# Fitting a nanobody to a phage connector protein

A tryptophan sits in the C-terminal tail of the phage gp6-like head-tail connector protein from Hyphomicrobiales, offering a broad aromatic face to a binder. That tail and the neighbouring helices form the site for this series of nanobody variants. Every structure and every effect on binding described here comes from computation, not experiment.

Target sequence: MSTISLEDVKAHMNVTIDDDDALIQSKIDAAEEWVGNYTGKALSRYESDTPSASVPESLKEAVRQLVAWLYQNREASIATQNITIILESSPGLFDLMRPHREWVF

Starting nanobody: EVQLVESGGGVVQPGRSLRLSCAASGFTFSLYEMIWVRQAPGKGLEWIGNIFLLDLKDYNPSLKSLVTISRDDSTNTLYLQMNSLRAEDTAIYYCARAEGDANSLDYSGNILAYWGKGTLVTVSS

Here is the predicted structure of the unmutated complex.
Amino acid sequence: MSTISLEDVKAHMNVTIDDDDALIQSKIDAAEEWVGNYTGKALSRYESDTPSASVPESLKEAVRQLVAWLYQNREASIATQNITIILESSPGLFDLMRPHREWVF
Amino acid sequence: EVQLVESGGGVVQPGRSLRLSCAASGFTFSLYEMIWVRQAPGKGLEWIGNIFLLDLKDYNPSLKSLVTISRDDSTNTLYLQMNSLRAEDTAIYYCARAEGDANSLDYSGNILAYWGKGTLVTVSS
């Protein structure tokens, strides 16, 4: 189950039909996984580690931007080496995620 | 198979500049985040900075004005430029590679899976 709702992402993308719900949900799942891997903390852990806390708004925005790109470029995926193209298209994406990195030495 | 070899260390006078290199092999260099770390005598490891794809960089705030990280994906080489060196910059400098490439579902950018042997920099008058 994704942390960011389908309705949230559809509103972000101005999508009002339901035909692509399964596709959009699969893109949400991929985006959330990548963002969690980049920061070192899965988005689902924000609520479980701190019950009164929630996912940072900047990380939610990063997920929404990633999904919007993946939806516009249906033939592409993160796993096909498109992260560079995504970052070129969404230059603020890195800045949304970077403050939330957890380094392990 | 994965190899990271640092070079460019040595004895330098305070106030001088030095550029370190890290030659990488055994993986597709351009797909991996790379990190510089140092360890001064008797101290723990200190993160210097990292460079992601598209030259996206982040630095230790205490070192930000003194260092510049760059990469050359055509030669599989990571660089650390250090300016205005001080005695406290004496350390072994390591390059490290993140676990997994940036396009992988196994990507884990905060885990430093592979390290070089390091290169010693001594800042002494």
């Amino acid at each position: 189950m994704s942390t960011i709702s389908l309705e949230d992402v559809k509103a972000h993308m101005n999508v009002t039909i339901d035909d692509d719900d399964a596709l959009i949900q699969s893109k949400i799942d991929a985006a959330e996984e990548w963002v969690g891997n980049y920061t070192g903390k899965a988005l689902s852990r924000y609520e479980s580690d701190t019950p009164s806390a929630s996912v940072p708004e900047s990380l939610k925005e990063a997920v929404r931007q990633l999904v919007a790109w993946l939806y516009q470029n249906r033939e592409a995926s993160i796993a096909t080496q498109n992260i560079t193209i995504i970052l070129e298209s969404s230059p603020g994406l890195f800045d949304l995620m970077r403050p939330h990195r957890e380094w392990v030495f | 198979e994965v190899q990271l070899v640092e070079s460019g260390g040595g004895v330098v006078q305070p106030g001088r500049s030095l550029r370190l290199s890290c030659a990488a092999s055994g993986f597709t260099f351009s797909l991996y985040e790379m990190i510089w770390v140092r360890q001064a005598p008797g101290k723990g490891l200190e993160w210097i900075g990292n460079i992601f794809l598209l030259d996206l960089k982040d630095y230790n705030p205490s070192l930000k004005s003194l260092v510049t990280i760059s990469r050359d994906d055509s030669t599989n080489t990571l660089y650390l430029q250090m300016n205005s060196l001080r005695a406290e910059d004496t350390a072994i400098y390591y390059c490290a590679r993140a676990e997994g490439d940036a396009n992988s579902l196994d990507y884990s950018g905060n885990i430093l899976a592979y390290w070089g042997k390091g290169t010693l920099v001594t800042v002494s008058s």

Residues are numbered sequentially along each chain, not by an antibody scheme. Each trial mutates the parent sequence, meaning the best design so far, and is compared with it.

## Trial 1: F52S/N103D

The binder's Phe52, in CDR2, lies against target Trp34, Tyr38, Leu87 and Phe94. Its Asn103, in CDR3, touches target Gln81 and Ile83 and hydrogen-bonds to the latter's backbone. With F52S/N103D in place, the nanobody is predicted to bind worse.

No reliable pose emerges. Serine may leave a hydrophobic patch uncovered, or aspartate may bury a charge, but the two effects cannot be separated.

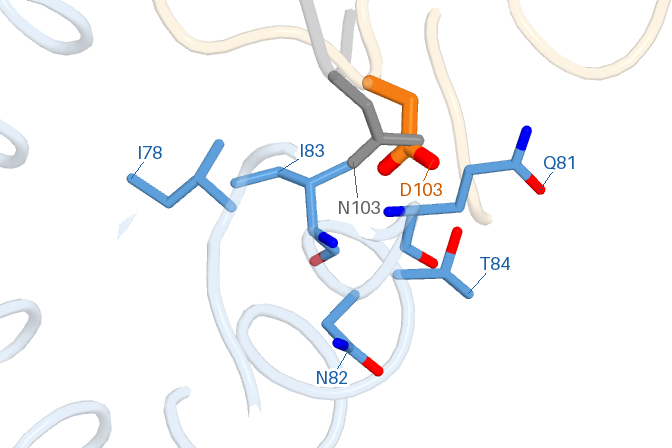
N103D, overlaid on the parent's pose, with the old side chain gray, the new one orange, and target residues including Gln81 and Ile83 blue. Dashes in these pictures mark polar contacts in a single prediction; a bond that most other predictions lack is treated as absent in the text.

## Trial 2: L56M/A102Y

Binder Leu56, in CDR2, contacts target Leu87 and Phe94, while CDR3's Ala102 touches target Ile83 and hydrogen-bonds through its backbone to Trp34. Against the target, L56M/A102Y makes for an essentially unchanged binder in the model.

Methionine keeps only Phe94, and tyrosine keeps both of alanine's interactions. A backbone bond probably asks little of the side chain.

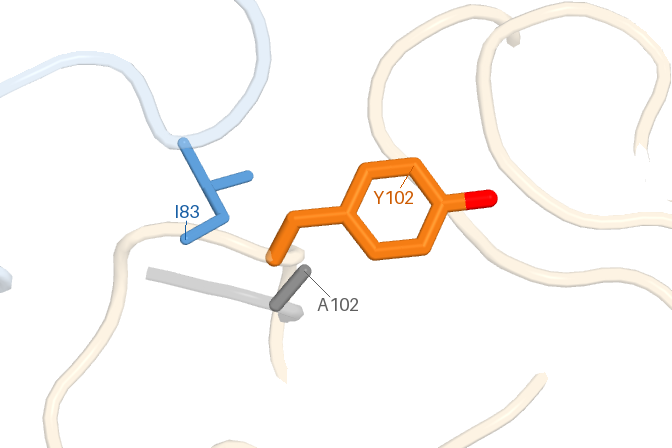
A102Y beside target Ile83.

## Trial 3: L53V/L54G

In CDR2, Leu53 grazes target Ile83 and Thr84, and Leu54 rests on target Thr84, Leu87 and Glu88. Predicted affinity after L53V/L54G is about the same.

Both smaller residues merely brush Thr84, suggesting that these leucines contribute little here.

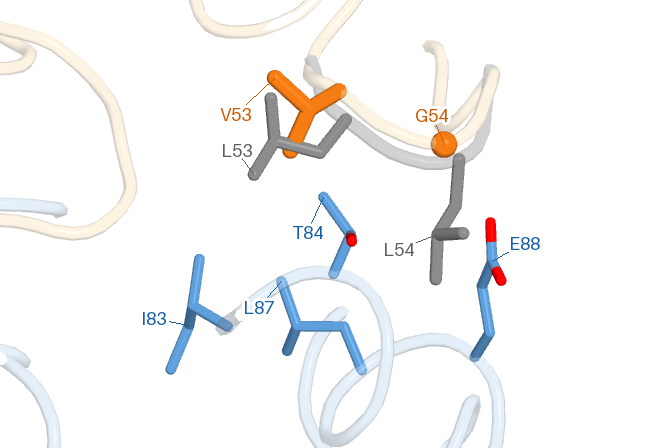
L53V/L54G near target Ile83, Thr84, Leu87 and Glu88.

## Trial 4: L54A/L112A

This pair trims binder Leu54, on target Thr84, Leu87 and Glu88, and CDR3's Leu112, on target Phe105. In the computational screen, L54A/L112A leaves binding about where it was.

Binder Ala54 has no lasting contact, but Ala112 still reaches Phe105, so a methyl group seems sufficient there.

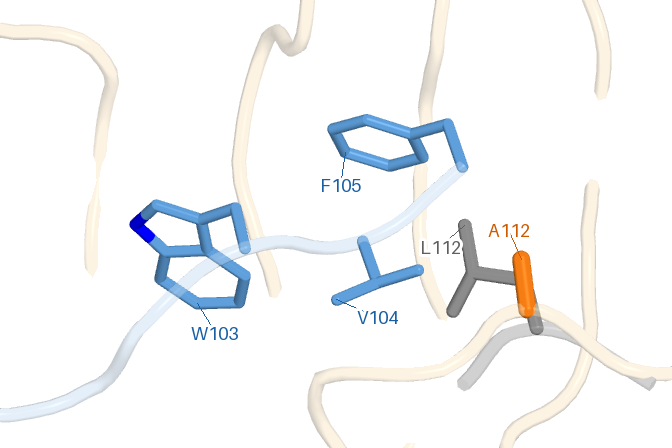
L112A beside target Trp103, Val104 and Phe105.

## Trial 5: Y107L/N110Y

CDR3's Tyr107 nestles against target Trp34, Asn37 and Tyr38. Binder Asn110 contacts target Gly40, Glu102 and Trp103, and hydrogen-bonds to the backbone of Glu102 and Val104. Applied to this binder, Y107L/N110Y is predicted to be detrimental.

The variant cannot be placed with confidence. Losing a flat ring, or swapping a compact hydrogen-bonding amide for a bulky group, could be responsible.

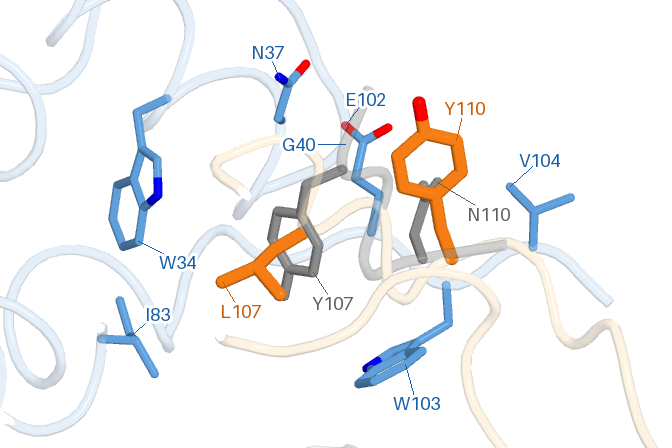
Y107L/N110Y among target residues including Trp34, Asn37, Glu102 and Trp103.

## Trial 6: I35Y

CDR1's Ile35 touches the target's tail tryptophan, Trp103. With I35Y in place, the nanobody is expected to bind about as well.

Tyrosine keeps that contact. Binder Tyr107 gains a hydrogen bond to target Arg101, while binder Asn110 loses its backbone bond to target Val104, perhaps an even trade.

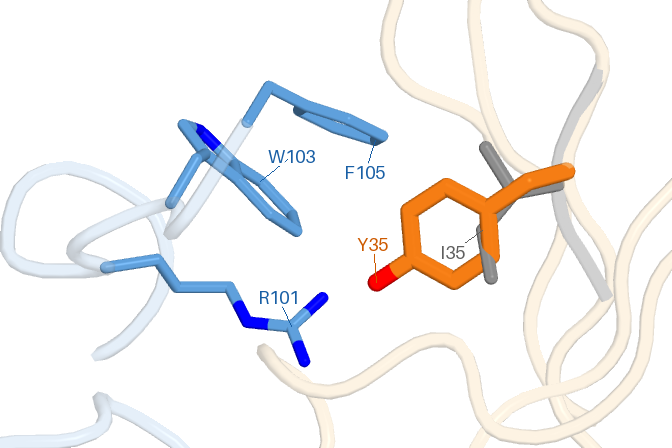
I35Y near target Arg101, Trp103 and Phe105.

## Trial 7: L54G

This mutation alone removes the binder side chain lying across target Thr84, Leu87 and Glu88. L54G makes for a binder of much the same predicted strength.

Glycine only skims Leu87. As in trials 3 and 4, this leucine's packing appears dispensable. The starting design remains the parent sequence.

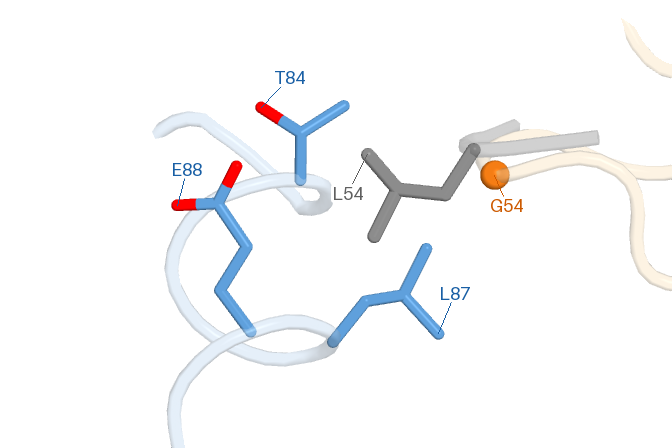
L54G beside target Thr84, Leu87 and Glu88.

## Trial 8: N103G/L112A

Binder Asn103 contacts target Gln81 and Ile83, bonding to the Ile83 backbone, and binder Leu112 leans on target Phe105. Computed affinity after N103G/L112A improves, and this becomes the parent sequence.

Gly103 lightly touches target Ile78, Ala79, Thr80 and Ile83. Ala112 keeps Phe105 and adds a backbone hydrogen bond with target Val104. Binder Glu33 gains packing, and Asn50 a hydrogen bond, with target Trp103. Smaller residues may let CDR3 settle closer, though neither mutation is tested alone.

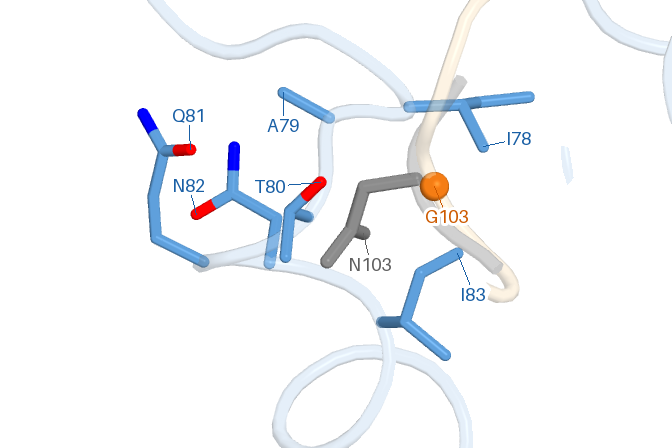
N103G beside the target stretch from Ile78 to Ile83.

## Trial 9: L53F

Binder Leu53 now sits against target Ile83 and Thr84. In the screen, L53F is predicted to weaken binding.

The ring keeps both contacts and adds target Leu87. However, binder Phe52 loses target Tyr38, and binder Asp58 loses its salt bridge to target Arg98. The extra bulk may push CDR2 away from more useful interactions.

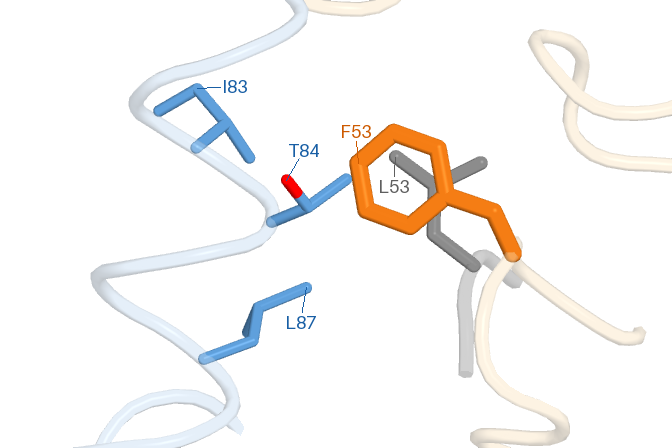
L53F near target Ile83, Thr84 and Leu87.

## Trial 10: G103F/A112F

Binder Gly103 skirts the target around Thr80, while Ala112 touches target Phe105 and pairs with the Val104 backbone. Applied here, G103F/A112F is predicted to be severely detrimental.

No dependable pose is found. One or both rings probably crowd places where the two backbones come close.

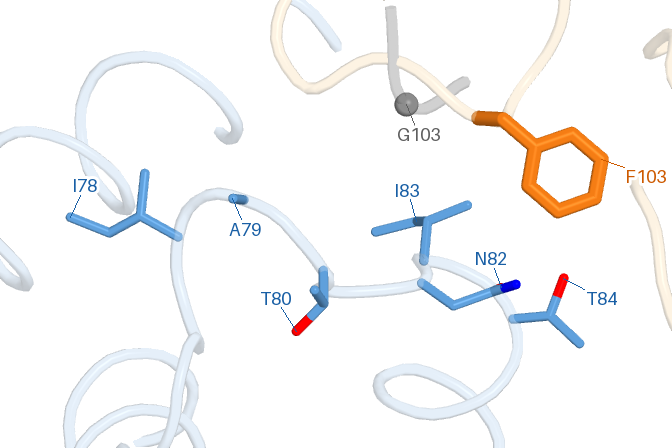
G103F among target residues including Ile78, Thr80 and Ile83.

## Trial 11: S108N

CDR3's Ser108 makes only glancing contact with target Asn37. With S108N in place, modelled binding stays about the same.

Asparagine is equally peripheral. A few interactions with target Trp103 and Val104 lapse elsewhere, apparently at little cost.

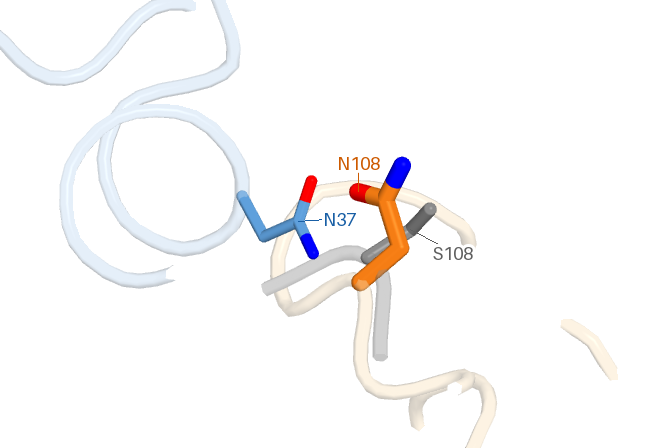
S108N beside target Asn37.

## Trial 12: Y107F

Binder Tyr107 contacts target Trp34, Asn37 and Tyr38, and in this parent also hydrogen-bonds to target Arg101. Against the target, Y107F makes for a better predicted binder and is carried forward.

Phenylalanine gives up the Arg101 bond but keeps both aromatic neighbours and a backbone bond to Asn37. Binder Gly103 gains a backbone bond with target Thr80. Without a hydroxyl to accommodate, the ring may sit more comfortably.

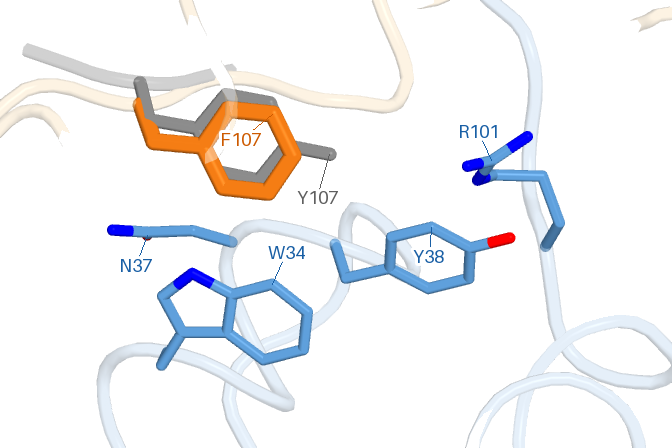
Y107F among target Trp34, Asn37, Tyr38 and Arg101.

## Trial 13: S108K

Binder Ser108, still just brushing target Asn37, becomes a long, positively charged lysine. Predicted affinity after S108K improves, so the mutation joins the parent sequence.

Lysine hardly touches Asn37 either. Elsewhere, binder Asp101 picks up target Thr80 and binder Asn110 picks up target Arg101, while other contacts fade. These shifts do not clearly explain the gain.

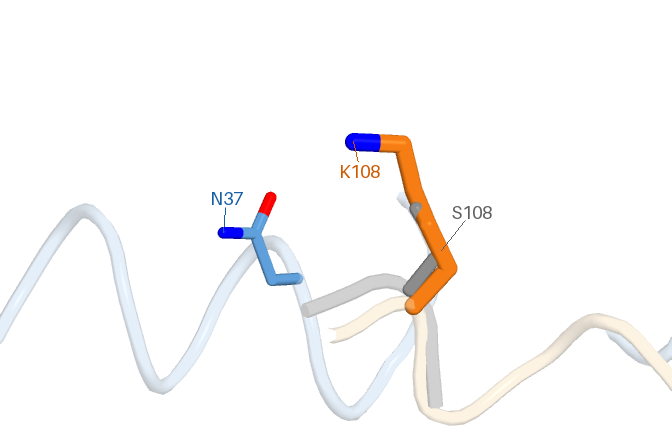
S108K beside target Asn37.

## Trial 14: F52V/I111M

Binder Phe52 spans target Tyr38, Leu87 and Phe94, whereas CDR3's Ile111 only grazes target Trp103 and Val104. The screen predicts that F52V/I111M weakens binding greatly.

Valine touches target Thr84, Leu87 and Phe94 but misses Tyr38, and the nearby CDR2 leucines shuffle their contacts. Methionine remains marginal. Loss of the ring is a plausible cause, consistent with trial 1, although neither trial isolates it.

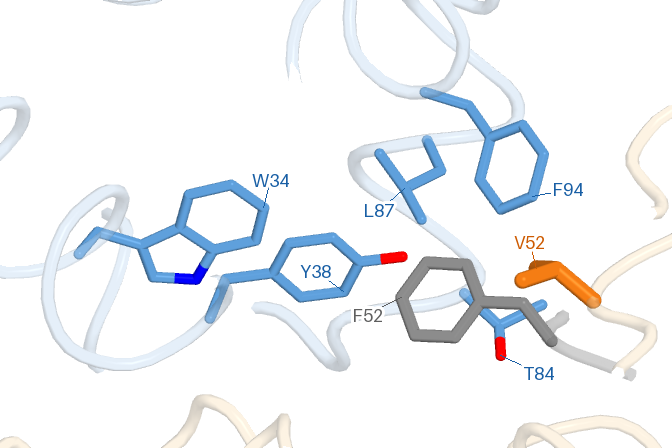
F52V among target Trp34, Tyr38, Thr84, Leu87 and Phe94.

## Trial 15: F107D

Binder Phe107 rests against target Trp34 and Tyr38. Applied to this binder, F107D is predicted to be strongly detrimental.

The resulting pose is too uncertain to read contacts from. A short, charged carboxylate is presumably a poor substitute for a ring beside two aromatic side chains.

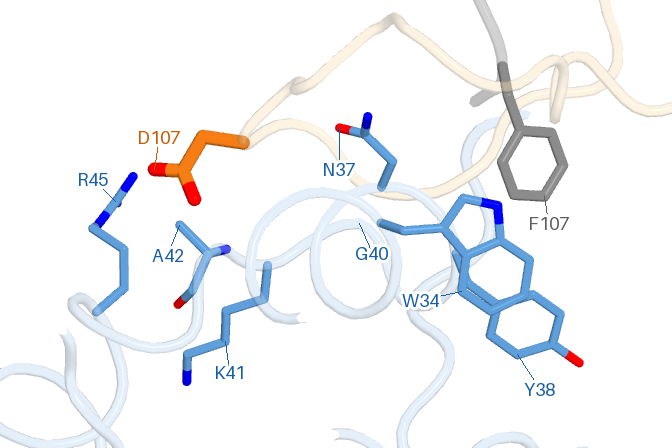
F107D, overlaid on the parent's pose, near target residues including Trp34, Asn37 and Tyr38.

## Trial 16: G109Y

CDR3's Gly109 hydrogen-bonds through its backbone to target Asn37 and Arg101. With G109Y in place, the nanobody is predicted to bind far worse.

Tyrosine keeps both bonds and adds packing with target Trp34, Asn37 and Tyr38. But binder Phe107 loses Trp34, and binder Gly103 loses its bond to target Thr80. The new ring seems to compete for space that Phe107 already uses.

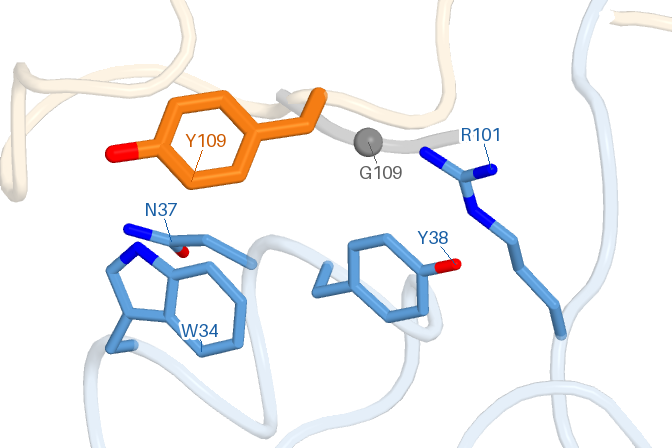
G109Y among target Trp34, Asn37, Tyr38 and Arg101.

## What this target wants

The best design is that of trial 13, carrying N103G/Y107F/S108K/L112A. It is predicted to bind far better than the start, and its interface is modelled with confidence.

Final sequence: EVQLVESGGGVVQPGRSLRLSCAASGFTFSLYEMIWVRQAPGKGLEWIGNIFLLDLKDYNPSLKSLVTISRDDSTNTLYLQMNSLRAEDTAIYYCARAEGDAGSLDFKGNIAAYWGKGTLVTVSS

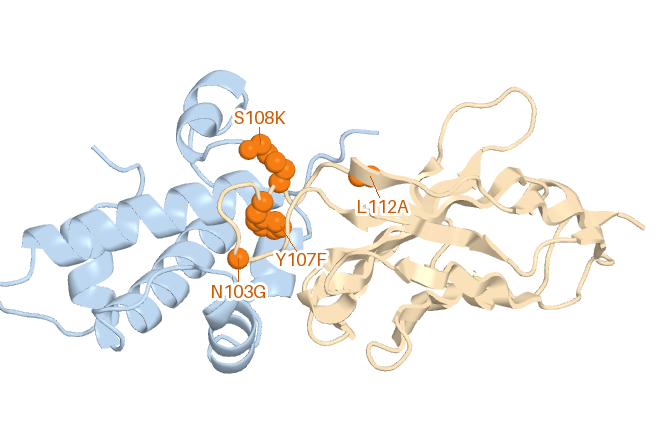
The final complex, with the target pale blue, the binder pale orange, and side chains that differ from the start as orange spheres.

The predictions favor aromatic rings against the target's helices. Binder position 107 does best with phenylalanine on target Trp34 and Tyr38, and position 52 probably needs its ring over target Tyr38, Leu87 and Phe94. Nearby in CDR3, they favor small residues: Gly109, and the combination of Gly103 and Ala112. Lysine is preferred at binder position 108, for unclear reasons.

In the final model, binder Ile35, Val37, Trp47 and Trp115 cover the tail's Trp103 and Phe105, and binder Asn110 hydrogen-bonds along its backbone. Binder Glu33 and Asp58 form salt bridges with target Arg101 and Arg98, respectively. Most of these roles rest on modelled contacts alone.

Binder positions 35, 54, 56 and 102 tolerate the substitutions tried. The predictions argue against aspartate at 107, a ring at 53 or 109, and paired rings at 103 and 112. On this surface, a larger side chain can add contacts of its own while costing its neighbours better ones.